# Mutating a minibinder against a Pigmentibacter monooxygenase

The target is antibiotic biosynthesis monooxygenase from Pigmentibacter.

Target sequence: MKTLLTSFAALFISLNAFSVTPNQDLKKALIVTVKAKPGKGKQALDYLASANPLKVVENEKETKTWYFVKLNEETFYVFDTFTTEEGRNAHIAGDIPKAVNAKPDLFFPLEVKKVDVVMSAQPK

Starting binder: MLELIYETDDYRIYYEKIGNGIGVYYQTKDGDFYMLDVLDPDEDPEDYIDELEELAEEYEEYLRRR

Every structure and outcome here is a computer prediction, not a measurement.

## Step 1: F33T, Y34I, E58M

What do F33T, Y34I and E58M do to binding?

Result: Predicted binding suffers badly, so the starting design remains the incumbent, our best so far.

The variant has no reliable pose. Originally, binder F33 makes a backbone hydrogen bond with target V112, Y34 rests on target P109, L110 and E111, and helix residue E58 forms a salt bridge with target K37. Losing aromatic surface and that charge may both hurt.

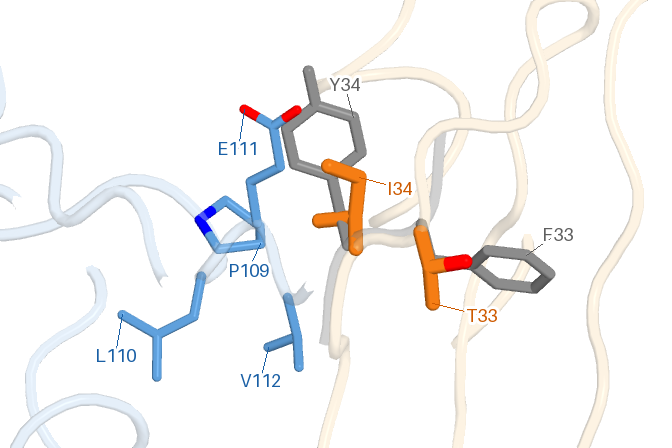
Y34I and F33T beside target P109, L110, E111 and V112, with old side chains gray, new ones orange and target residues blue. Dashes in these pictures mark polar contacts in a single prediction; the text counts only contacts that most of the models share.

## Step 2: R12E, I18L

How would a binder carrying R12E and I18L fare?

Result: Likely better, and it becomes the incumbent.

Binder position 12 has no steady target contact either way. In a binder loop, leucine 18 meets the same target helix residues as isoleucine did: N89, I92 and A93. Binder Y34 loses touch with target L110. These contacts don't explain the gain.

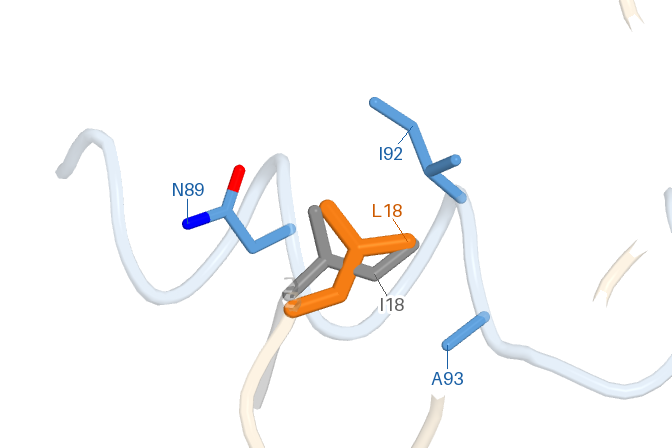
I18L beside target N89, I92 and A93.

## Step 3: L18T, M35L, Y62W

Are L18T, M35L and Y62W tolerated?

Result: No, predicted affinity falls sharply.

The binder's smaller, polar T18 trades target I92 for A90. Its L35 trades target N101 for I92 and L110, while W62 adds target P109 to F108. Despite new hydrogen bonds to the target helix, thinner hydrophobic packing at 18 and loss of binder E58's bridge to target K37 may dominate.

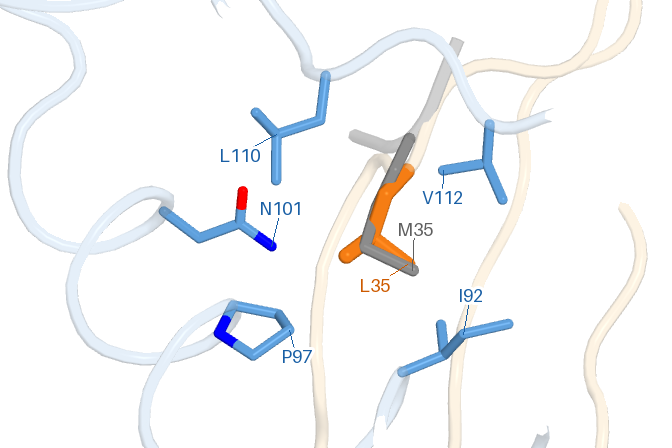
M35L amid target I92, P97, N101, L110 and V112.

## Step 4: E16T, G21P

How do E16T and G21P affect binding?

Result: Modelled binding is far weaker.

No convincing pose emerges. Threonine cannot reproduce the salt bridge from binder E16 to target K114. Proline may also strain the binder loop where flexible G21 grazed target A93.

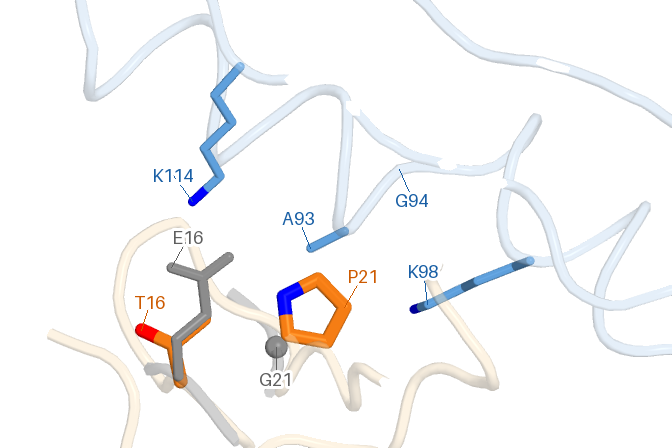
G21P and E16T, overlaid on the earlier design's pose, with target A93, G94, K98 and K114.

## Step 5: L18E, G21H, L36F

How would L18E, G21H and L36F compare with the incumbent?

Result: Likely far worse.

The model cannot place this variant confidently. Glutamate puts a charge where binder L18 covered hydrophobic target I92 and A93, a plausible penalty. The other mutations enlarge binder residues that only brushed the target, G21 at A93 and L36 at N101 and P109.

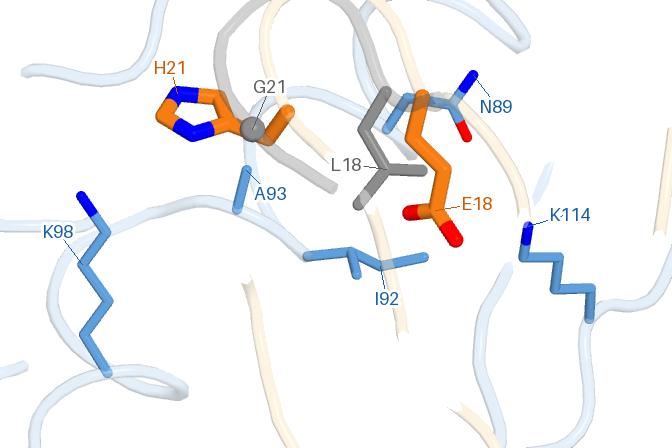
L18E and G21H with target N89, I92, A93, K98 and K114.

## Step 6: Y34V, M35L, Y59I

Does affinity survive Y34V, M35L and Y59I?

Result: No, predicted affinity drops.

Binder positions 34 and 59 still reach target P109 but lose E111 and F108, respectively. Position 35 keeps its backbone bond to target L110 but leaves N101. New salt bridges, binder D32 to target K113 and binder R66 to target E111, apparently cannot replace the packing of the broad rings.

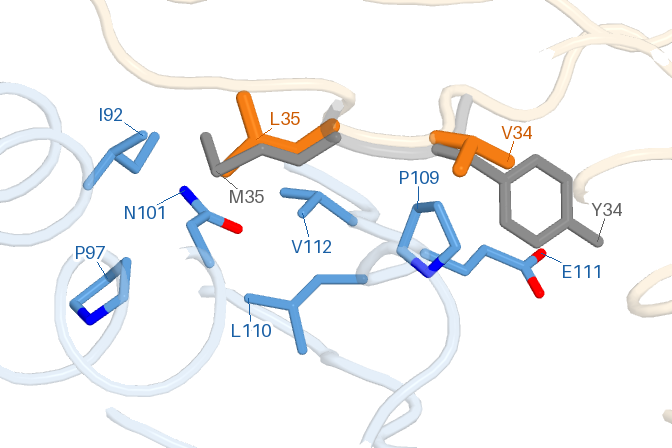
M35L and Y34V with target I92, P97, N101, P109, L110, E111 and V112.

## Step 7: L18R, Y25Q, D37Y

What effect do L18R, Y25Q and D37Y have?

Result: Computed binding deteriorates greatly.

The pose becomes uncertain. Polar side chains replace binder L18 on the target helix and binder Y25 on target V112, probably a poor match for these greasy surfaces. Binder D37 had only skimmed target N101.

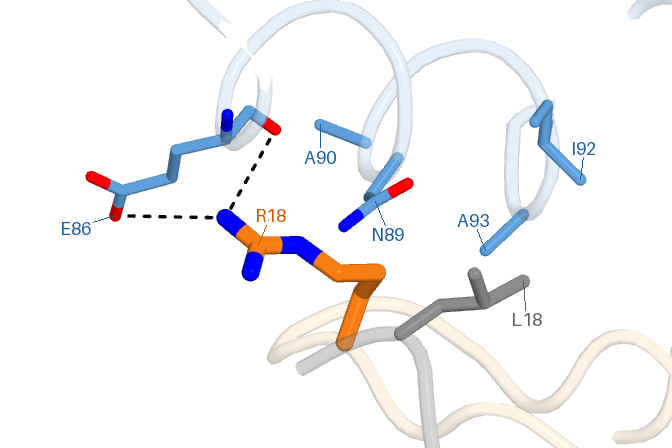
L18R with target E86, N89, A90, I92 and A93.

## Step 8: L18A, Y59R

Where would L18A and Y59R leave the binder?

Result: Likely far behind the incumbent.

No dependable pose is found. Alanine at binder position 18 is probably too short to cover the target helix, while arginine at 59 removes the ring lying against target F108 and P109. Either could be responsible.

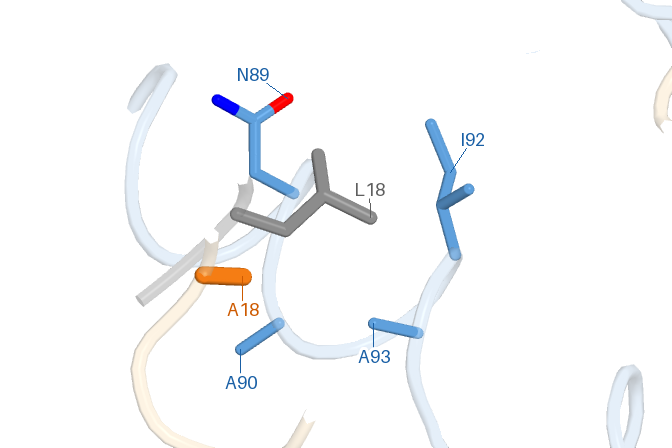
L18A with target N89, A90, I92 and A93.

## Step 9: M35P, L55F, Y62W

Can the binder accommodate M35P, L55F and Y62W?

Result: No, much of the predicted affinity is lost.

The complex is no longer confidently modelled. Proline lacks a backbone NH and disrupts strands, so it may break binder M35's pairing with target L110. In the binder helix, L55 had no steady target contact, while Y62 lay against target F108.

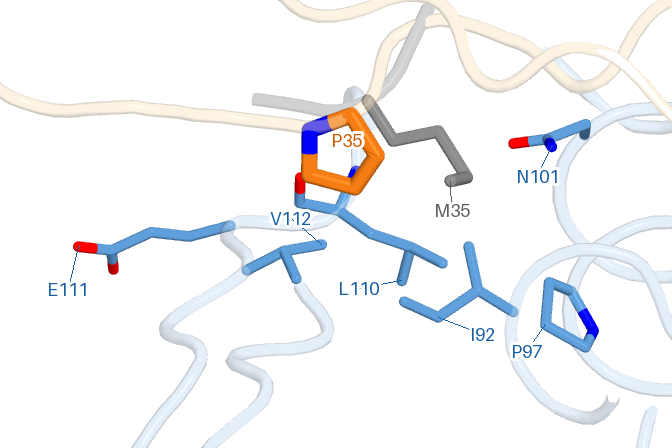
M35P, overlaid on the earlier design's pose, with target I92, P97, N101, L110, E111 and V112.

## Step 10: Y25W, D32T, Y59H

How does binding respond to Y25W, D32T and Y59H?

Result: Predicted binding improves greatly, making this the incumbent.

The binder's larger W25 reaches target I92 as well as V112. Neutral T32 packs against target E111, where aspartate had put like charges together. Binder H59 keeps a ring on target F108 and P109, and Y34 regains target L110. Broader packing and less repulsion probably help, though no mutation is isolated.

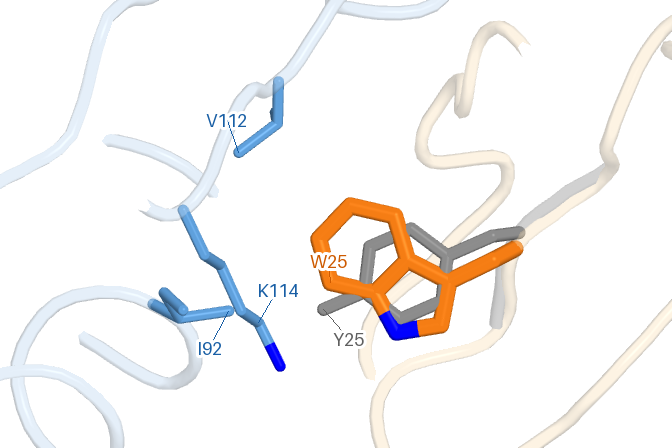
Y25W with target I92, V112 and K114.

## Step 11: I5V, K17P, F33D

How would the binder do with I5V, K17P and F33D?

Result: Likely worse than the incumbent.

Binder positions 5 and 17 make no steady target contact, D33 keeps the backbone bond to target V112, and M35 gains target I92. The contacts leave the decline unexplained, though proline might disturb the binder's second strand.

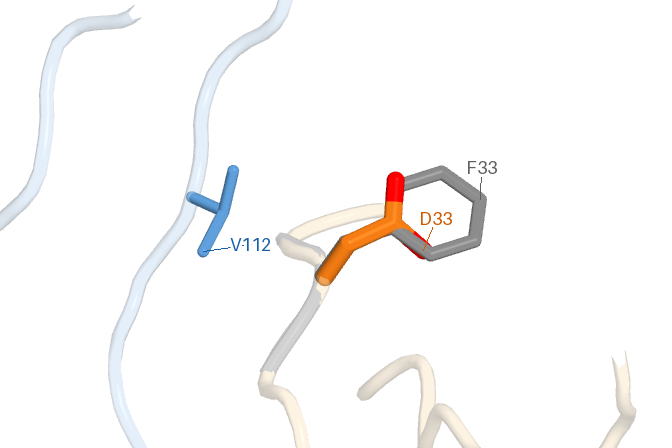
F33D beside target V112.

## Step 12: F33D, M35L

Are F33D and M35L accepted without loss of affinity?

Result: Yes, predicted affinity is about unchanged, and the incumbent stays.

Both binder positions keep their backbone bonds to target V112 and L110, which may explain the tolerance. Binder L35 exchanges target N101 for I92, and W25 picks up target K114.

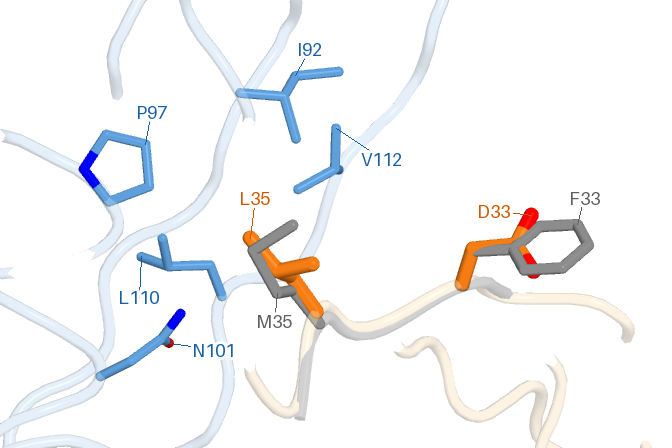
M35L and F33D with target I92, P97, N101, L110 and V112.

## Step 13: T32V, L55N, Y62D

What follows from T32V, L55N and Y62D?

Result: Predicted binding weakens severely.

Binder V32 still meets target E111, while N55 loses a faint touch on target P104. Binder D62 retains target F108 but swaps a hydrogen bond to K35 for a salt bridge to K37, which binder E58 loses. Binder Y34 and L36 also slip off target L110 and P109, respectively, suggesting wider loosening.

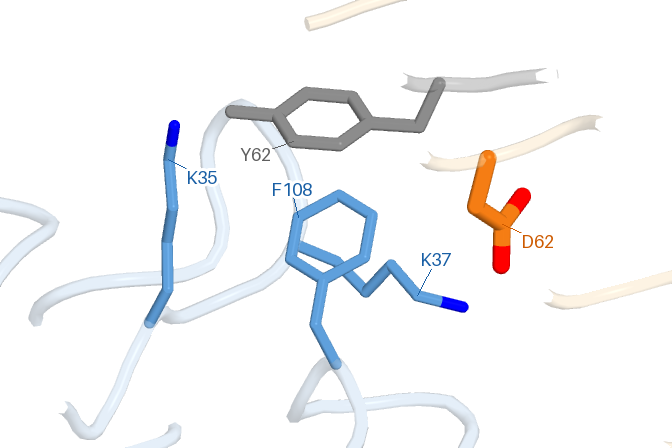
Y62D with target K35, K37 and F108.

## Step 14: E16R, L36M, Y62H

How would E16R, L36M and Y62H measure up?

Result: Likely far worse than the incumbent.

Arginine at binder position 16 turns the salt bridge with target K114 into a meeting of positive charges, a probable cost. Binder H62 keeps target F108 but loses the hydrogen bond to K35. Binder M36 stays on target P109, while M35 shifts from target N101 to I92.

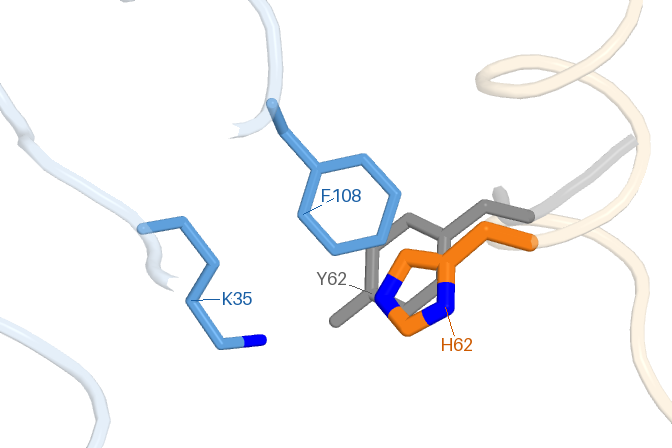
Y62H with target K35 and F108.

## Step 15: G19A, F33D

Is affinity preserved with G19A and F33D?

Result: No, it is predicted to fall.

Binder A19 adds contact with target A90, and D33 keeps its backbone bond to target V112. Since F33D was tolerated alongside M35L, the loop may need glycine's flexibility, but that remains an inference.

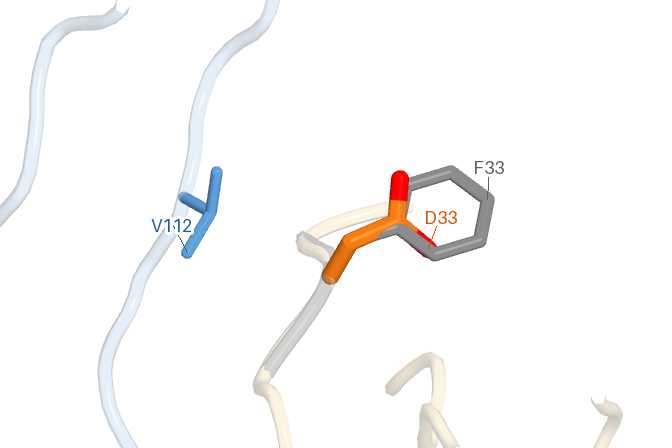
F33D next to target V112.

## Step 16: F33Y, D40E

What do F33Y and D40E mean for binding?

Result: Predicted binding is essentially unaltered, so the incumbent stays.

Binder Y33 preserves the backbone bond to target V112. In a binder loop, the longer E40 turns a glancing contact with target K98 into a salt bridge. Exposed charge pairs often contribute little, which may apply here.

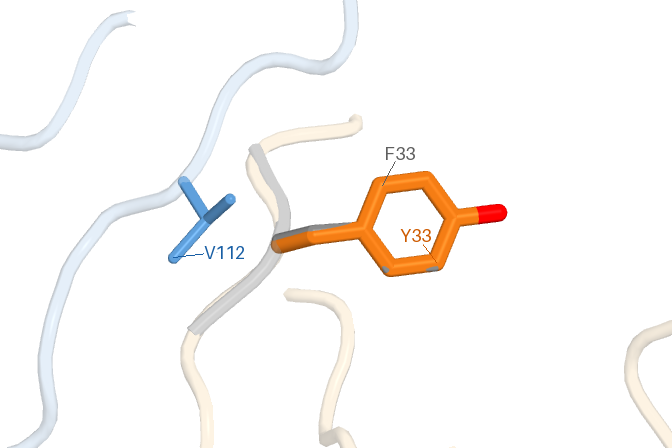
F33Y beside target V112.

## The final design

The best design comes from step 10. It carries R12E, I18L, Y25W, D32T and Y59H, has a confidently modelled interface, and is predicted to bind far better than the start.

Final binder: MLELIYETDDYEIYYEKLGNGIGVWYQTKDGTFYMLDVLDPDEDPEDYIDELEELAEEHEEYLRRR

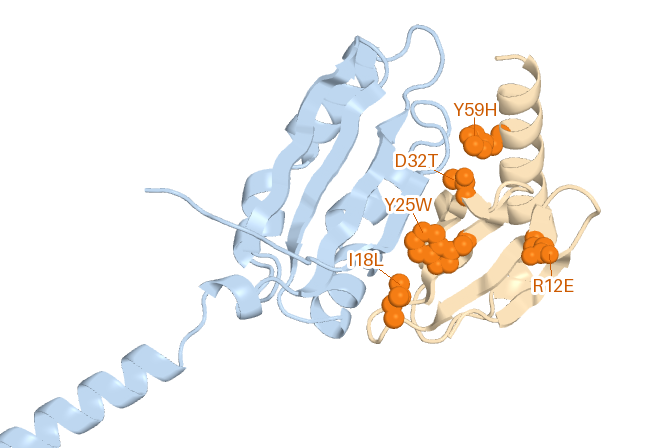
The final complex, with the target pale blue, the binder pale orange and side chains that differ from the start as orange spheres.

## What this target wants

The predictions favor an intact binder strand, with positions 33 and 35 making backbone bonds to target V112 and L110. These side chains have some latitude, but the variant with proline at 35 fared badly.

Around that strand, they favor hydrophobic and aromatic cover. Binder L18 suits target N89, I92 and A93, and every variant with a small, polar or charged residue there did far worse. Binder W25 spans target I92 and V112, while rings at 34, 59 and 62 cover the target stretch from F108 to E111. Tyrosine at 62 also hydrogen-bonds to target K35.

For charge, the predictions favor binder E16 opposite target K114, binder E58 opposite target K37, and neutral binder T32 beside target E111. They argue against reversing the charge at 16, replacing the binder's loop glycines 19 and 21, or trading ring packing for extra salt bridges. Because mutations always came in groups, these preferences are inferred from combinations.